Side-chain replacements in a nanobody against a Nostoc tetratricopeptide repeat protein

Target, a tetratricopeptide repeat protein from Nostoc sp., or possibly one domain of it: MFKLRNVYRDLRQFTQATTFYQQCLEIEQQIGDRYSSASTYHESGRVAQDLQEFEEARRNYQQALAIKIEFDDRYSSASTYHGLGTLAEAEENYAEARVHLQTALKIYVEYKDEYWGAIAREALERLPE

Starting nanobody: QVQLVESGGGLVQAGDSLRLSCAASGRTSSIYIVAWFRQAPGKEREFVAAINWSDDTTYYADSVRGRFTISKDNAKNTVNLRMNSLKSEDTAIYYCAALVRFRSPYRPYYLGSVYWGQGTQVTVSS

Here is the predicted structure of the unmutated complex.
Amino acid sequence: MFKLRNVYRDLRQFTQATTFYQQCLEIEQQIGDRYSSASTYHESGRVAQDLQEFEEARRNYQQALAIKIEFDDRYSSASTYHGLGTLAEAEENYAEARVHLQTALKIYVEYKDEYWGAIAREALERLPE
Amino acid sequence: QVQLVESGGGLVQAGDSLRLSCAASGRTSSIYIVAWFRQAPGKEREFVAAINWSDDTTYYADSVRGRFTISKDNAKNTVNLRMNSLKSEDTAIYYCAALVRFRSPYRPYYLGSVYWGQGTQVTVSS
């Protein structure tokens, strides 16, 4: 029962988050606030990844990354590279995972973010050769 | 859990100015965008103006740029739309909407909602 309750709660939160992000994207597009939509795409990618919908997760992360690059938000792009890296790892695409995680780590080191840098480094170390 | 109340609508003449207010109450600390939309009879709802709460960036539809000004008053939790040089085409019900988000304590997702006000009528006569 307690495991089923936890799974049910997770599914409700995923649905709530997905519905909310779709509403946000619609309004952000109407407004023309393209930069805010980058965060919404990134978060949509995270939800899709947790749902193991890997193709959808990749599409959302790639859209978020494209916008962050367009706005020259290099630091914010590191979190999206990290997401693409862990997504590729979950797909067992280890060469792709390594490239993305190395990119994220490089940016975190560049900005002296020791916390996220350590997380990215740990993710790289767990990849098979 | 956020309530929005529009006010300031009315009947005015073309060329007049009018100021709409959107007062937010409830759990307002998580608002990140407030926007005005309008809907004329028989037409689809269209975007008018918006303000990003965190950095005060403003956005305007092309049809109102240069005539309308959106601003916020953090002390009163209100967003104002000053409408200058009004035209008959501006006749509509004006709605404010708030995009509210917060971090979920259970999962590191944003949760939230879009809240809508009841609308206020603006009528511009020739």

The site comprised a helical stretch of the target from Arg9 to Ile31, the loop residues Gly32 and Asp33, and a second helical stretch from Ser36 to Asp50. It mixed hydrophobic side chains, such as Tyr21, Cys24, Ile27 and Ile31, with acidic ones, such as Asp10, Glu28 and Glu43.

All structures and outcomes here were computed, and none was measured in an experiment. Each mutant was compared with its parent, the best design up to that point. Numbering is sequential along each chain, not by an antibody scheme, and replacements always refer to the nanobody.

Mutant 1. Ile33Gly/Arg101Asn changed CDR1 and CDR3, two of the nanobody's three binding loops. The starting design had no reliable pose, so the old residues' contacts were unknown. Predicted binding was weaker. The mutant could not be placed reliably either, which left the cause open.

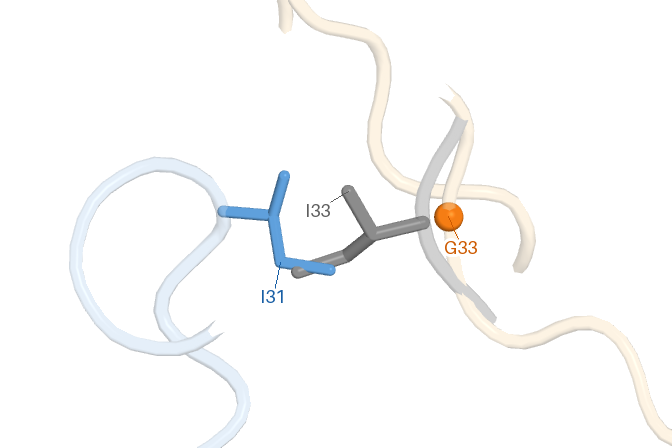
Ile33Gly near target Ile31, with the parent laid onto the mutant's pose, the old side chain in gray, the new residue in orange and the target in blue. The close-ups each come from a single predicted structure, whose polar contacts are dashed; some don't hold up in repeat predictions, and the text doesn't count them.

Mutant 2. Arg101Ala/Leu111Trp removed a charge and added bulk in CDR3, where no contacts could yet be assigned. The pair was predicted to be deleterious. The pose remained uncertain, though both mutants so far had given up Arg101, whose charge might suit this acidic site.

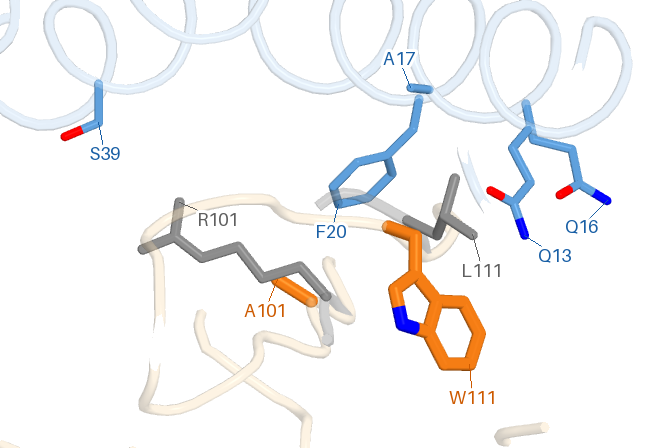
Arg101Ala/Leu111Trp with target Gln13, Gln16, Ala17, Phe20 and Ser39.

Mutant 3. Tyr32Gly/Tyr110Phe removed a ring from CDR1 and a hydroxyl from CDR3, neither with known partners. The predicted effect was neutral, and the parent stayed. No dependable pose emerged to show what either tyrosine did.

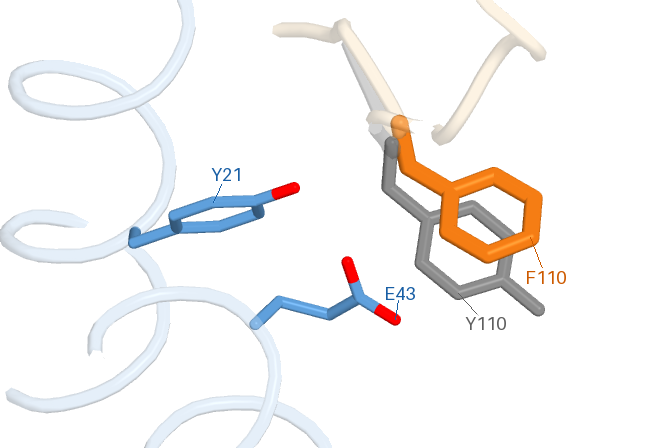
Tyr110Phe with target Tyr21 and Glu43.

Mutant 4. Ile33His/Tyr106Trp placed new rings in CDR1 and CDR3, again at positions with undefined contacts. Predicted binding was about the same. The complex was still unsettled, and the starting design remained the parent.

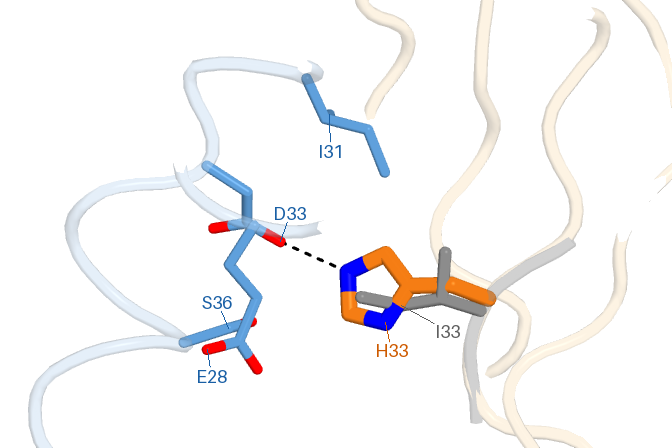
Ile33His with target Glu28, Ile31, Asp33 and Ser36.

Mutant 5. Tyr59Gln exchanged a CDR2 ring of unknown role for a flexible amide. This replacement was predicted to be deleterious. There was no trustworthy pose to inspect, but the single change suggested that the tyrosine offered something glutamine lacked.

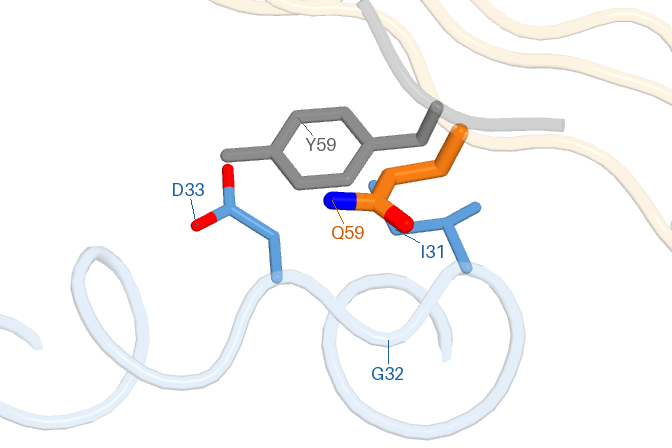
Tyr59Gln with target Ile31, Gly32 and Asp33.

Mutant 6. Ser104Tyr/Tyr110Ile altered two CDR3 residues whose partners were still undetermined. Predicted binding was stronger, and this mutant became the parent. In the first credible pose, Ile110 made a backbone hydrogen bond to target Tyr21 and lay against Glu43, while Tyr104 found no consistent partner. A smaller residue at 110 may have let the loop settle, although neither change was tested alone here.

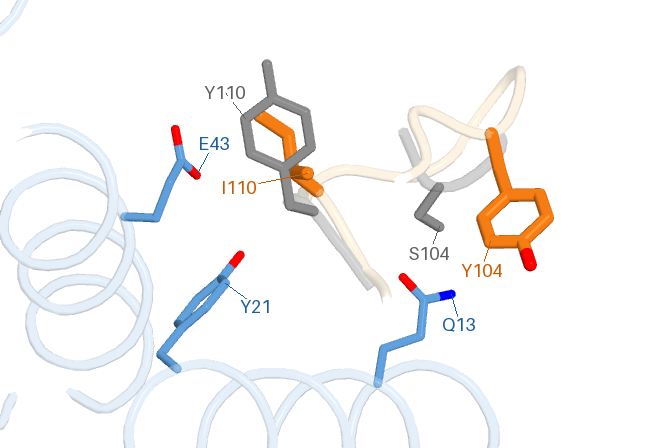
Ser104Tyr/Tyr110Ile with target Gln13, Tyr21 and Glu43.

Mutant 7. Thr57Arg replaced a CDR2 residue that made no lasting contact with the target. It was predicted to be beneficial and was carried forward. Arg57 only grazed target Phe71, hardly enough to explain the gain. Attraction to the acidic surface was one possibility.

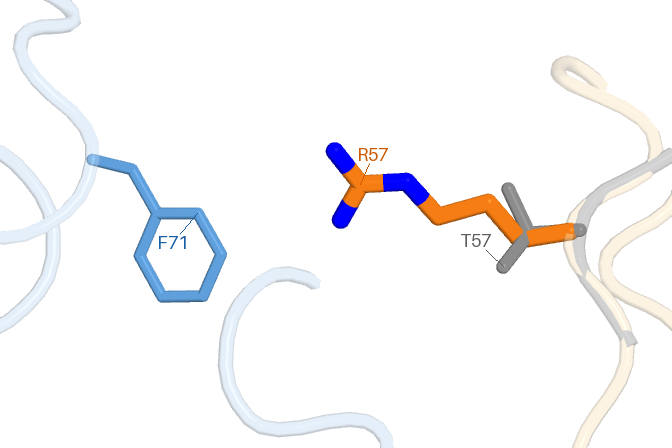
Thr57Arg with target Phe71.

Mutant 8. Tyr104Ser/Gly112Phe restored the original serine and added a ring in CDR3. Tyr104 had no regular partner, and Gly112 just brushed target Phe20. The combination strengthened predicted binding and was kept. Ser104 stayed clear of the target, whereas Phe112 packed against Tyr21, Cys24, Ser39, Thr40 and Glu43, plausibly filling space between the helices that glycine had left empty.

Other contacts shifted too. Nanobody Phe37 met target Ile27, Leu99 met Glu28, and Arg107 formed a salt bridge with Asp10. Nanobody Arg101 lost both its packing on Phe20 and its salt bridge to Glu28, and Tyr109 left Ala17.

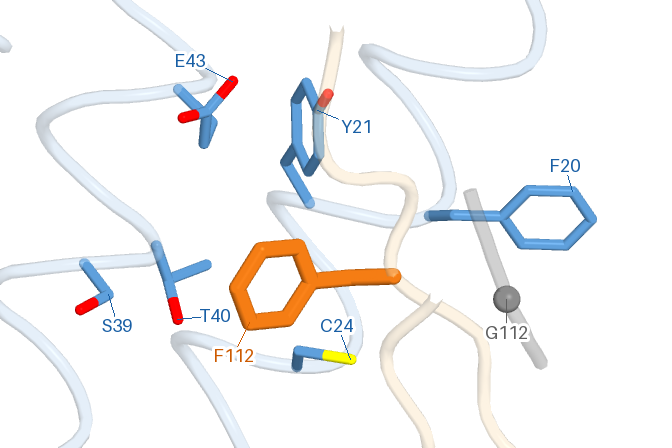
Gly112Phe with target Phe20, Tyr21, Cys24, Ser39, Thr40 and Glu43.

Mutant 9. Tyr59His/Arg101Tyr changed CDR2 and CDR3. Tyr59 had covered target Ile31, Gly32 and Asp33 and hydrogen-bonded to Asp33, while Arg101 lightly touched Ser39. Predicted binding weakened. His59 kept Ile31 and Asp33 but lost Gly32 and the hydrogen bond, and Tyr101 held no steady contact. Nanobody Val114 also left target Gln23, although Phe37 gained Gln30 and Arg57 formed a salt bridge with Asp33. The shorter ring, the lost charge or both could have been responsible.

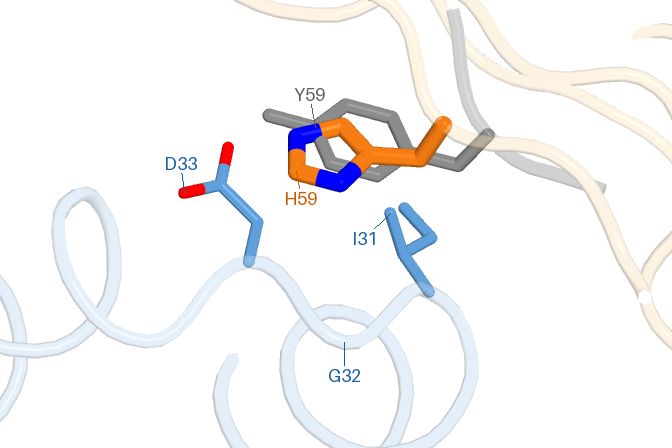
Tyr59His with target Ile31, Gly32 and Asp33.

Mutant 10. Pro108Ser/Phe112Tyr added two hydroxyls to CDR3. Pro108 had a backbone hydrogen bond to target Arg46, and Phe112 sat between the helices. The pair was predicted to be beneficial, giving a new parent. Tyr112 retained Tyr21, Cys24, Thr40 and Glu43 but not Ser39. Ser108 merely skimmed Arg46, and nanobody Leu99 left Glu28. These losses did not account for the gain, which might have reflected a freer loop or a more polar ring beside Thr40 and Glu43.

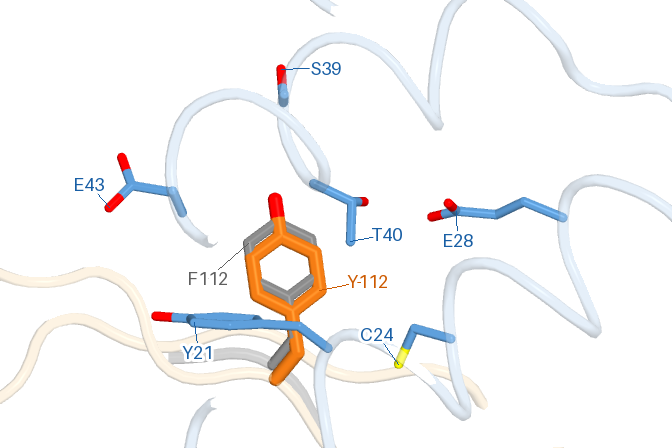
Phe112Tyr with target Tyr21, Cys24, Glu28, Ser39, Thr40 and Glu43.

Mutant 11. Ala50Tyr/Tyr112Leu enlarged a CDR2 residue resting on target Ile31 and removed the ring that packed on Tyr21, Cys24, Thr40 and Glu43. Predicted binding was far weaker, and the pose became unreliable. Tyrosine may have crowded Ile31, or leucine may have filled the space between the helices poorly; the two effects were not separated.

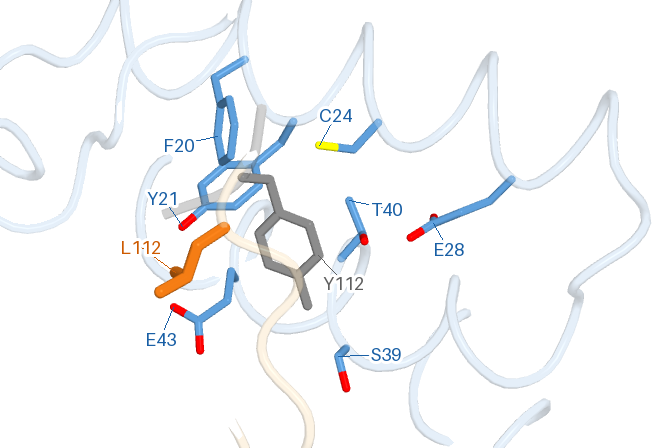
Tyr112Leu with target Phe20, Tyr21, Cys24, Glu28, Ser39, Thr40 and Glu43.

Mutant 12. Arg101Met removed the charge from a CDR3 side chain in slight contact with target Ser39. The replacement was predicted to be deleterious. Met101 had no stable partner, yet nanobody Tyr106 gained target Phe14, and Arg107 gained a backbone hydrogen bond to Arg46 and a salt bridge to Asp50. Contacts therefore explained little. Every mutant lacking Arg101 had fared worse, consistent with a role in long-range attraction or loop shape.

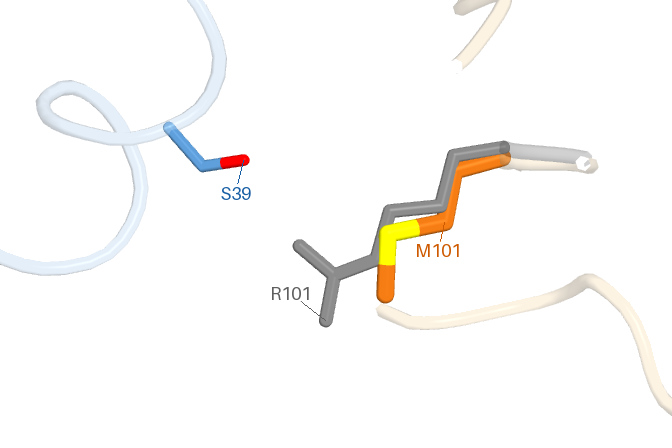
Arg101Met with target Ser39.

Mutant 13. Tyr32Pro/Tyr59Trp replaced the CDR1 tyrosine bonded to target Glu28 and the CDR2 tyrosine lying over Ile31, Gly32 and Asp33. The pair was predicted to be strongly deleterious, and no convincing pose survived. Both hydrogen-bonding hydroxyls were gone. Proline might also have distorted CDR1, and tryptophan might have fitted the target loop badly.

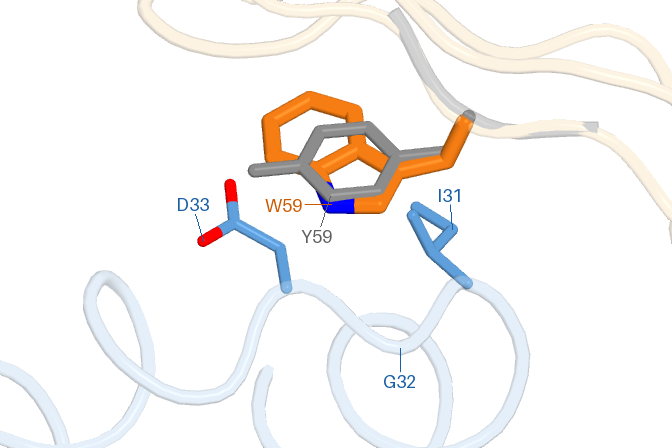
Tyr59Trp with target Ile31, Gly32 and Asp33, the mutant laid onto the parent's pose.

Mutant 14. Ile110Met replaced the CDR3 residue that packed on target Glu43 and made backbone hydrogen bonds to Tyr21 and Glu43. The change was predicted to be neutral, so isoleucine stayed. Methionine reproduced all these contacts, probably because backbone bonds tolerate a similarly sized side chain.

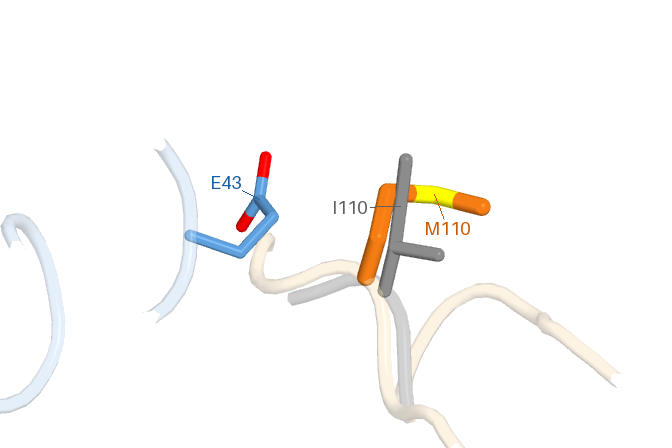
Ile110Met with target Glu43.

Mutant 15. Leu111Tyr enlarged a CDR3 residue that only brushed target Ala17 and Tyr21. Predicted binding became much weaker. Tyr111 made glancing contacts with Tyr21 and Glu43, and nanobody Tyr109 lost its packing on Arg46. The ring may have displaced the loop, a reading compatible with the earlier Leu111Trp pair.

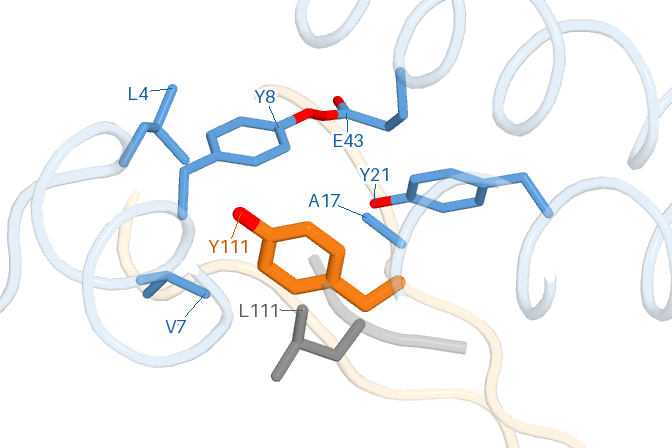
Leu111Tyr with target Leu4, Val7, Tyr8, Ala17, Tyr21 and Glu43.

The best design was mutant 10, carrying Thr57Arg/Pro108Ser/Tyr110Ile/Gly112Tyr relative to the start. Its predicted binding was far stronger than the starting design's, and its interface was modelled with confidence.

Final nanobody: QVQLVESGGGLVQAGDSLRLSCAASGRTSSIYIVAWFRQAPGKEREFVAAINWSDDRTYYADSVRGRFTISKDNAKNTVNLRMNSLKSEDTAIYYCAALVRFRSPYRSYILYSVYWGQGTQVTVSS

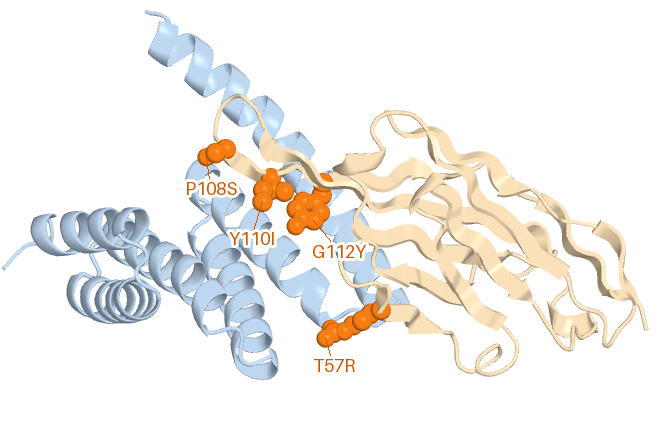
The final complex, with the target in pale blue, the nanobody in pale orange and side chains differing from the start as orange spheres.

Against this target, the predictions favored a CDR3 with an aromatic residue at 112, tyrosine in the best design, packed against target Tyr21, Cys24, Thr40 and Glu43. Beside it they favored leucine at 111 and isoleucine or methionine at 110, with backbone bonds to Tyr21 and Glu43. Nanobody Tyr109 covered target Phe14, Arg46, Val47 and Asp50 and hydrogen-bonded to Asp50, while Arg107 paired with Asp10. Arginines at 57 and 101 were preferred despite little direct contact.

Nanobody Ala35, Phe37, Phe47, Ala50, Leu99 and Val114 together covered the largely hydrophobic strip of target Cys24, Ile27 and Ile31. At its polar edge, nanobody Tyr32 hydrogen-bonded to Glu28, Asn52 to Asp33 and Ser36, and Tyr59 to Asp33. Many of these positions were never varied, so their roles rested on the model alone.

The predictions argued against replacing Tyr59, removing Arg101 or putting a large ring at 111. Tyrosine at 50, leucine at 112 and proline at 32 also looked risky, though each was tested only in a pair.